# Tuning a minibinder against endonuclease III

The target is bacterial endonuclease III: MLARLGQGKPFQTLVATILSARVRDEVTEQVVPELLRRWPDAASLARARPAEVEGVIRRIGLYRVKSKRLVQVARQLVERHGGRVPDSLEQLVQLPGVGRKTAGCVVVYAFGGRALPVDTHVHRISNRLGWVDTRSPEQTERALLEMVPPGWQARVNDLLVHHGKTICLPRGPRCGECPVRNDCARGRETT

The starting binder is: QEEKKYTKEQRKIFRTGAAIIFLKKILELAKESKNGSEETKKKAEKIYEEAEEIFDFIMAALEED

The predicted pose of the binder on its target:
């Protein structure tokens, strides 16, 4: 859905992602093209009155709140980012109504996951497994982006975060219970 | 000689392991195909697309209580 609606363009992806929150795909797929026809870029949407946006997106849940957010987001893009959508998760989460999940979707679908940040779980575990040999999360991000097929970055992150919260803990990893101990560089060394 | 039934936690651990191994195989395929022919790269891309649904199914199982 988001890839089709965004057509690989960051602004269109951001708008589609904001509108899709807690909304059925069918409704989002009908509303987003109409909105982007009227306001195809950040500059045009930044000049819109929230009431005009409400008129287009009335079918979307929380449309009054989302209308204000869209206009505020567009204004912030114009004022702070030259009318362009930032490719940084940290900058994206500072936009009104954009949480980490929304920002992650924008990074994946608009920027191919190249800007998807590696958290401490992913950094720790990819090093423990021996998939990378790096000293910082930023180095790990670059290394994994070279290894990971397009569209898989979020899957890598989700899996390793899950593993890091349950088995491969920062302190006292549960290597005796680890399902991949025999395929893990560190796990094989802890006999 | 009854088959041993796994607890909910044991099943999640096995599925996490399966997902990690599956992902490792995807990464190995990507590495091997990077310098391959256009035919080899095209085959790899088809495998990634097919693998997405399987992997997402495994990950959805991990989110079950």
């Amino acid at each position: 859905m988001l890839a089709r609606l965004g057509q690989g363009k960051p602004f269109q992806t951001l708008v589609a992602t904001i509108l899709s929150a807690r909304v059925r795909d069918e409704v989002t797929e009908q509303v987003v093209p109409e909105l982007l026809r009227r306001w195809p870029d950040a500059a045009s949407l930044a000049r819109a009155r929230p009431a005009e946006v409400e008129g287009v997106i009335r079918r979307i849940g929380l449309y009054r709140v989302k209308s204000k957010r869209l206009v505020q987001v567009a204004r912030q893009l114009v004022e702070r980012h030259g009318g362009r959508v930032p490719d940084s998760l940290e900058q994206l989460v500072q936009l009104p109504g954009v949480g980490r999940k929304t920002a992650g979707c924008v990074v994946v679908y608009a920027f191919g996951g190249r800007a998807l940040p590696v958290d401490t779980h992913v950094h720790r575990i990819s090093n423990r497994l021996g998939w990378v040999d790096t000293r910082s999360p930023e180095q790990t991000e670059r290394a994994l982006l070279e290894m990971v097929p397009p569209g898989w970055q979020a899957r890598v992150n989700d899996l390793l975060v899950h593993h890091g919260k349950t088995i491969c803990l920062p302190r006292g990893p549960r290597c005796g219970e680890c399902p991949v101990r025999n395929d893990c560089a560190r796990g094989r060394e802890t006999t | 000689q009854e088959e041993k039934k796994y607890t909910k936690e044991q099943r999640k651990i096995f599925r996490t392991g399966a997902a990690i191994i599956f992902l490792k195989k995807i990464l190995e395929l990507a590495k091997e195909s990077k310098n391959g022919s256009e035919e080899t790269k095209k085959k790899a891309e088809k495998i990634y697309e097919e693998a997405e649904e399987i992997f997402d199914f495994i990950m959805a199982a991990l989110e079950e209580d």

Every structure and outcome here is a computer prediction, untested by experiment.

## Design 1: A19L

Ala19, in the binder's first helix, rests against the target's Leu159. With A19L in place, predicted binding falls sharply. The binder adopts a different pose, in which Leu19 has no steady partner. The original arrangement probably lacks room for the larger side chain.

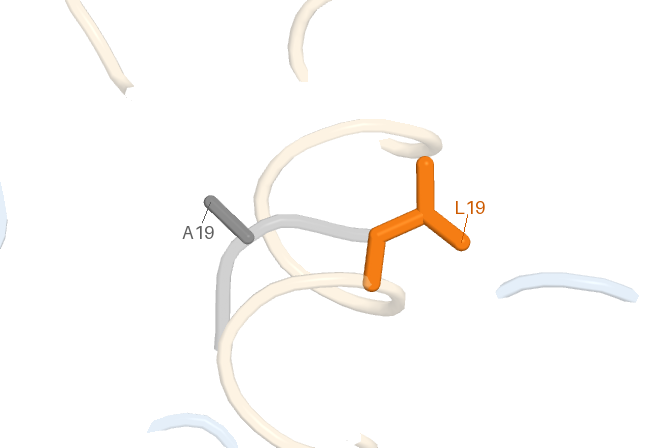
A19L, with no target residue near enough to draw; close-ups show old side chains in gray, new ones in orange and target residues in blue. These views use one predicted model apiece and draw its polar contacts as dashes; only those that persist from model to model count as bonds in the text.

## Design 2: I13L + G17V + A51I

In the first helix, Ile13 packs against the target's Ile167 and Pro179, while Gly17 grazes Pro179 and Val180. In the second, Ala51 meets the target's Trp152. The I13L + G17V + A51I variant loses much of its predicted affinity, and no reliable pose emerges. Branched side chains at two formerly small positions may crowd the interface, though no change is tested alone.

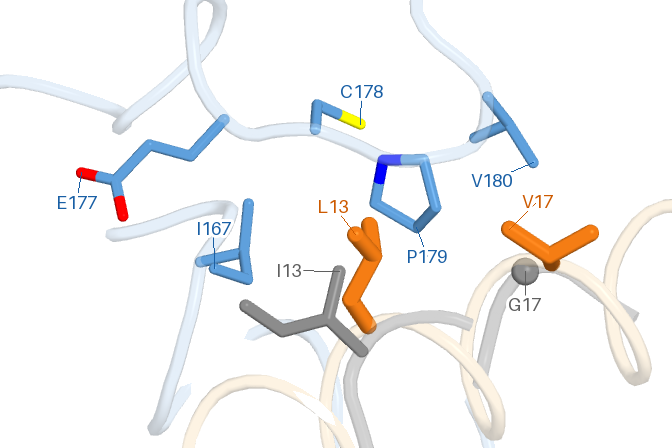
I13L and G17V with the target's Ile167, Pro179 and Val180.

## Design 3: Y48I

Tyr48, in the binder's second helix, lies against the target's Pro149. The Y48I mutant should bind far less avidly than the parent sequence. Its placement is uncertain, leaving no contacts to explain why.

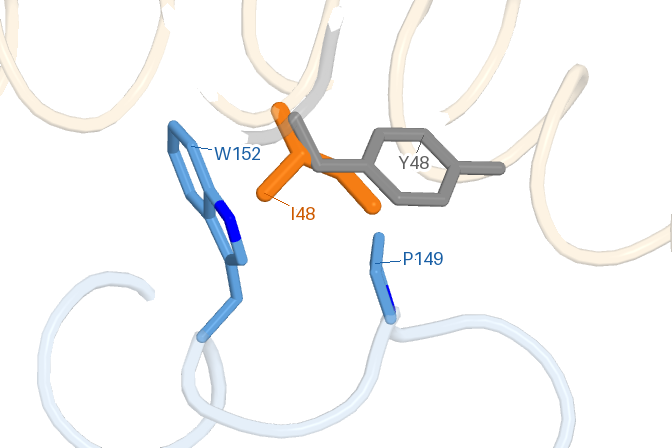
Y48I with the target's Pro149 and Trp152.

## Design 4: L62I

Leu62, late in the second helix, only brushes the target's Leu159 and His162. Introduce L62I and you get an improvement in predicted binding. Ile62 settles against His162, perhaps because branching nearer the backbone suits that surface. Far away, the binder's Lys34 gains a salt bridge to the target's Glu146. This design becomes the parent sequence.

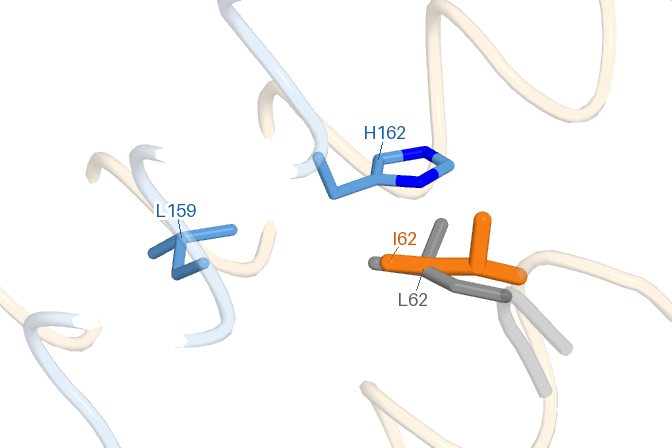
L62I with the target's Leu159 and His162.

## Design 5: L23A

Leu23, in the first helix, sits among the target's Trp131, Trp152, Val156 and Leu159. L23A makes predicted binding much weaker. Of those partners, Ala23 reaches only Trp131. The binder's Ile21 also loses the target's Asp183, and the Lys34 salt bridge goes. A methyl group is probably too small to fill this hydrophobic hollow.

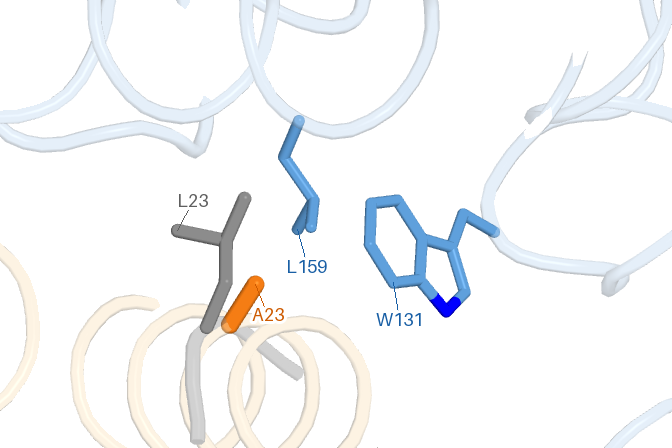
L23A with the target's Trp131 and Leu159.

## Design 6: E63R

Glu63, near the binder's C-terminus, lightly touches the target's His162. Predicted affinity for the E63R variant stays about the same. Arg63 forms a salt bridge with the target's Asp158, while the one from Lys34 to Glu146 disappears. The two may cancel, or such peripheral charge pairs may count for little. The parent sequence keeps Glu63.

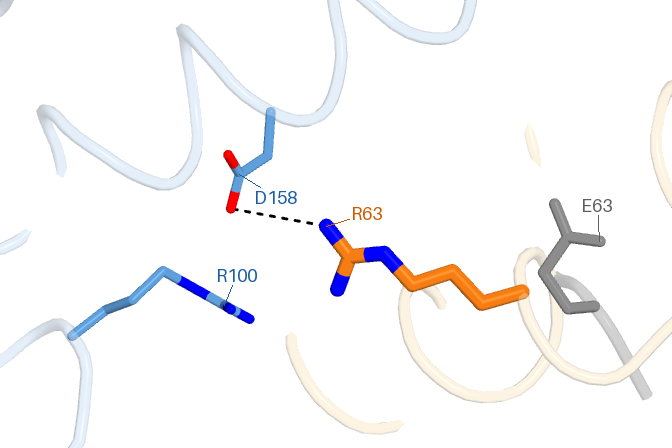
E63R with the target's Arg100 and Asp158.

## Design 7: G17Q + I26L + I62M

Gly17 skims the target's Pro179 and Val180, Ile26 in the same helix contacts Pro149 and Trp152, and Ile62 leans on His162. With G17Q + I26L + I62M in place, modelled binding falls steeply, and the binder finds no convincing position. Glutamine may be too bulky at 17, but either lost isoleucine could matter too.

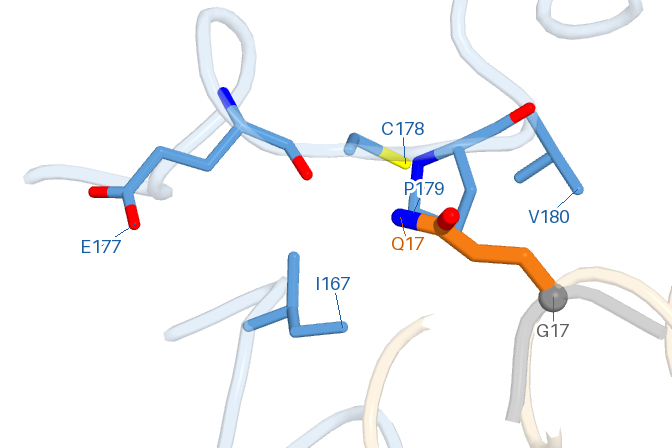
G17Q with the target's Ile167, Pro179 and Val180.

## Design 8: I26F

The binder's Ile26 packs against the target's Pro149 and Trp152. The I26F variant loses predicted affinity. Phe26 keeps both partners and Lys34 gains a hydrogen bond to the target's Glu146 backbone, although Ile21 parts from Asp183. These contacts don't clearly explain the loss; the rigid ring may simply fit less well.

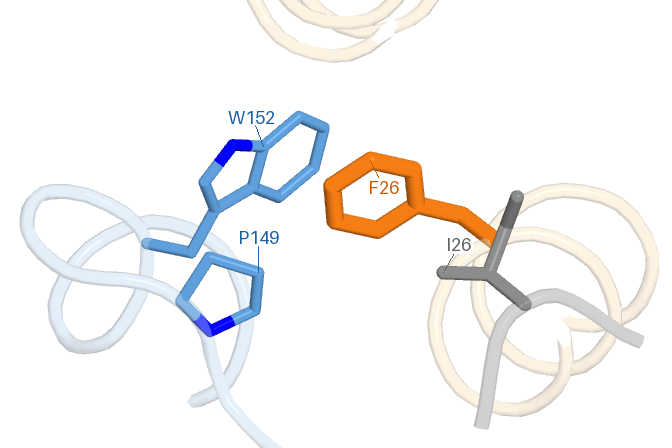
I26F with the target's Pro149 and Trp152.

## Design 9: E9V + I13G + I62L

In the parent sequence, the first helix's Glu9 just reaches the target's Arg174, Ile13 covers Ile167 and Pro179, and Ile62 meets His162. The E9V + I13G + I62L mutant is expected to bind far less avidly.

Leu62 still packs against His162, but Val9 only grazes Ile167, Arg174 and Glu177, and Gly13 hardly reaches Pro179. The binder's Thr16 also loses its hydrogen bond to His162. Gly13 is a plausible culprit, since it removes a hydrophobic side chain and tends to loosen helices, though it isn't tested alone.

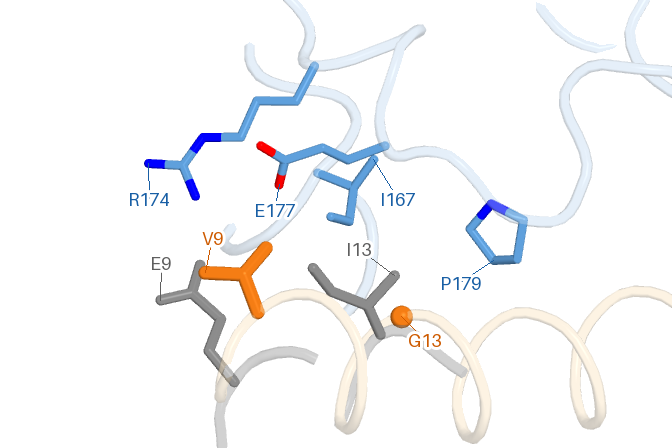
I13G and E9V with the target's Ile167, Arg174, Glu177 and Pro179.

## Design 10: L23W

The binder's Leu23 nestles between the target's Trp131, Trp152, Val156 and Leu159. Introduce L23W and you get a large decline in computed binding, with no dependable pose. Taken with L23A, this suggests a hollow of definite size, which alanine underfills and tryptophan overfills.

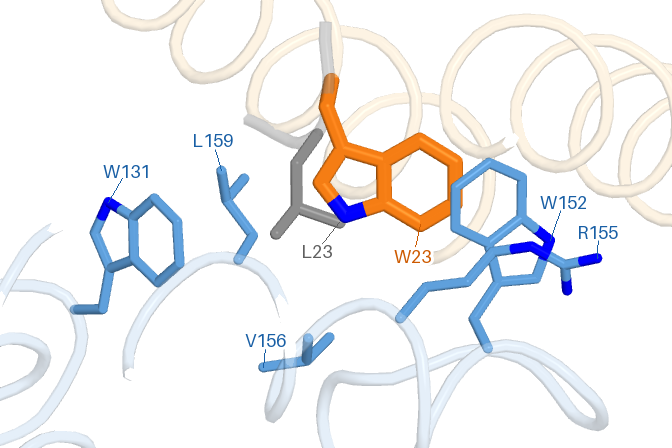
L23W with the target's Trp131, Trp152, Val156 and Leu159.

## Design 11: G17N

The binder's Gly17 makes glancing contact with the target's Pro179 and Val180. G17N makes predicted binding far weaker. Asn17 packs against Pro179 and the binder's Lys24 picks up Asp183, but Ile13 loses Pro179 and Ile21 loses Val180 and Asp183. The added side chain seems to prop the helix away from this target loop, costing its neighbors their grip.

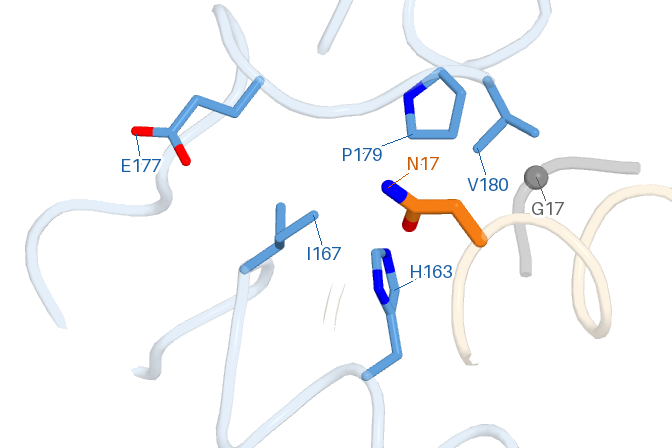
G17N with the target's Ile167, Pro179 and Val180.

## Design 12: G17S + K34R + E52M

Gly17 sits by the target's Pro179 and Val180, and Lys34 pairs with Glu146. Glu52, in the second helix, packs against the target's Trp152 and Arg155, forming a salt bridge with the latter. Predicted affinity for the G17S + K34R + E52M variant goes down a long way.

Ser17 touches Pro179, Arg34 hydrogen-bonds to the Glu146 backbone, and Met52 lies against Gly151, Trp152 and Arg155. Both salt bridges are gone, as is Ile21's contact with Asp183. Lost charge pairing, crowding at 17, or both could be responsible.

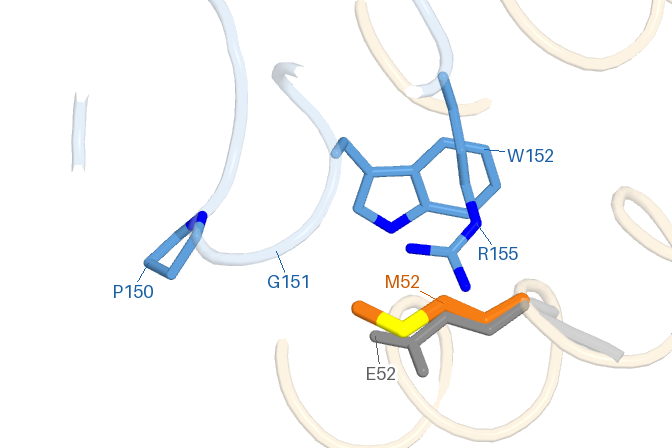
E52M with the target's Gly151, Trp152 and Arg155.

## Design 13: A30S + Y48I + E63H

Ala30 in the first helix and Tyr48 in the second both contact the target's Pro149, while Glu63 brushes His162. With A30S + Y48I + E63H in place, predicted binding rises, and all three changes enter the parent sequence.

Ser30 keeps Pro149 and hydrogen-bonds to the target's Met147 backbone. Ile48 touches Pro149 and Trp152, and His63 hydrogen-bonds to Asp158 while packing against His162. The binder's Lys31 now meets Met147, and Lys34 bonds to the backbone of Leu145 and Glu146. Thr16 gives up its hydrogen bond to His162, and Ile21 its contact with Asp183.

The new hydrogen bonds may secure the edges of the hydrophobic patch, but no single change can take the credit. Y48I fared badly alone in design 3, so its effect appears to depend on the surrounding sequence.

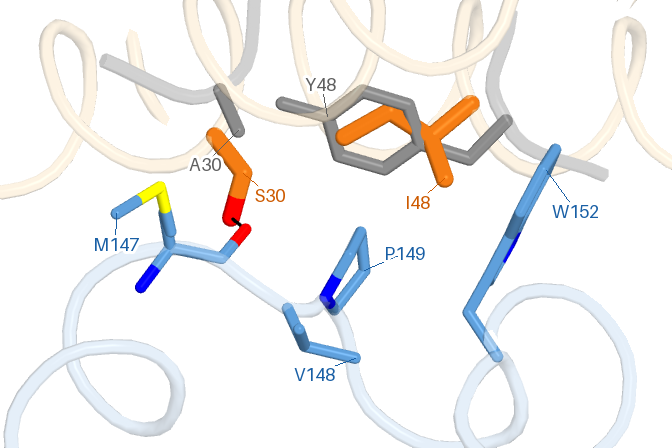
A30S and Y48I with the target's Met147, Val148, Pro149 and Trp152.

## Design 14: I20K + K24R + I26V

Along the first helix, Ile20 contacts the target's Trp131, Leu159, His163 and Val180, Lys24 lies against Trp131, and Ile26 meets Pro149 and Trp152. The I20K + K24R + I26V variant loses a great deal of predicted affinity and has no settled pose. Burying a charge at 20 is the likeliest problem, although the other changes may contribute.

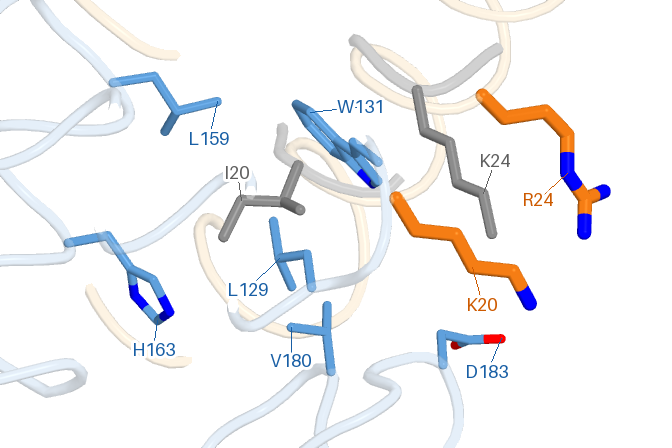
I20K and K24R with the target's Trp131, Leu159, His163 and Val180.

## Design 15: A19F + I20V + K34I

Ala19 touches the target's Leu159, and Ile20 spans Trp131, Leu159, His163 and Val180. Lys34 bonds to the target's Leu145 and Glu146 backbone, close to the similarly charged Arg114. The A19F + I20V + K34I mutant should bind far less avidly than the parent sequence.

It cannot be placed with confidence. Phe19 may overcrowd its site, as leucine seemed to, while Val20 offers less surface and Ile34 cannot make lysine's hydrogen bonds.

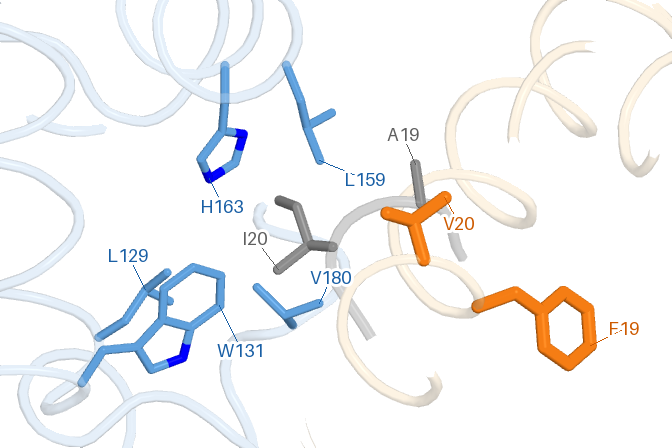
I20V and A19F with the target's Trp131, Leu159, His163 and Val180.

## Design 16: A19K + L23Q + K31R

The binder's Ala19 and Leu23 share the target's Leu159, with Leu23 also reaching Trp131, Trp152 and Val156. Lys31 lies against the target's Met147. Introduce A19K + L23Q + K31R and you get a steep decline in predicted binding, with no trustworthy pose. Lys19 and Gln23 would bring polar groups onto an oily surface, probably a greater disturbance than the conservative change at 31.

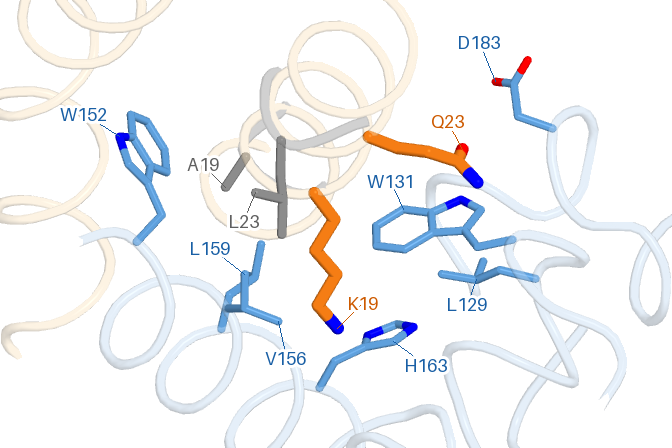
L23Q and A19K with the target's Trp131, Trp152, Val156 and Leu159.

## Design 17: I26H + E52W + I62L

Ile26 contacts the target's Pro149 and Trp152, Glu52 lies along Trp152 and pairs with Arg155, and Ile62 meets His162. I26H + E52W + I62L makes modelled binding much weaker and leaves the binder's position unresolved. The design puts a polar ring at a hydrophobic site, removes a salt bridge and reverses design 4, any of which could hurt.

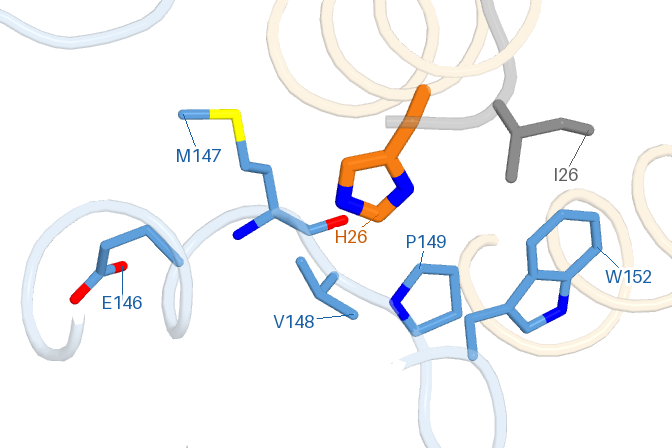
I26H with the target's Met147, Val148, Pro149 and Trp152.

## Design 18: I13D + T16Y + I20E

On one face of the first helix, Ile13 covers the target's Ile167 and Pro179, Thr16 touches His163, and Ile20 meets Trp131, Leu159, His163 and Val180. Predicted affinity for the I13D + T16Y + I20E variant goes down sharply, and no credible pose appears. Two carboxylates would be costly to bury against these largely nonpolar partners, and Tyr16 may add crowding.

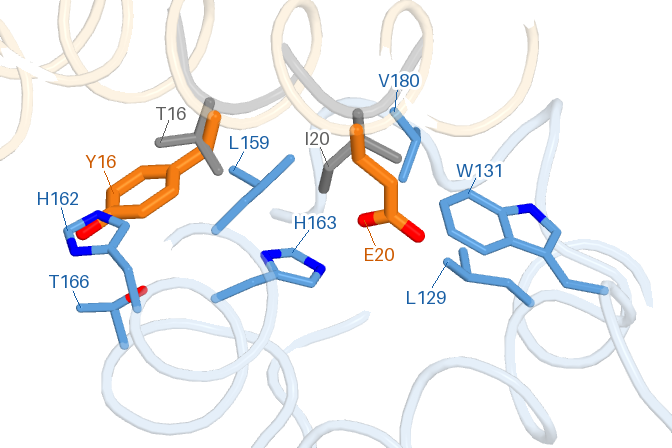
I20E and T16Y with the target's Trp131, Leu159, His162, His163 and Val180.

## The final binder and the target's preferences

The best sequence is design 13, which carries A30S + Y48I + L62I + E63H: QEEKKYTKEQRKIFRTGAAIIFLKKILELSKESKNGSEETKKKAEKIIEEAEEIFDFIMAAIHED

Its interface is modelled with confidence, and it is predicted to bind far better than the starting binder.

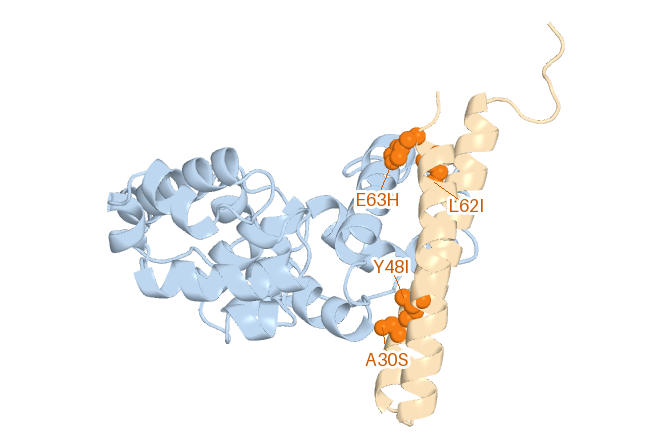
The final complex, with the target in pale blue, the binder in pale orange and side chains that differ from the start as orange spheres.

The predictions favor medium-sized hydrophobic side chains along the binder's first helix. Leu23 and Ile20 fill the patch around the target's Trp131 and Leu159, Ile13 covers Ile167 and Pro179, and Ile26 meets Pro149 and Trp152. The binder's Ile21, Leu27, Phe55 and Met59 extend this packing, though they were never varied. Positions 17 and 19 look best kept small, as glycine and alanine.

Around that core, the favored design has Ile62 against the target's His162, and Glu52 and Asp56 paired with Arg155. Ser30 and Lys34 hydrogen-bond to the target's backbone from Leu145 to Met147, and His63 to Asp158. Ser30, Ile48 and His63 are supported only as a set.

The predictions argue against resizing Leu23, enlarging 17 or 19, and placing a ring at 26. Charged or polar groups at 13, 20 and 23 also look unwise, although they were tried only in combination. An extra contact is no guarantee of progress, since this target appears to reward side chains that fit without displacing their neighbors.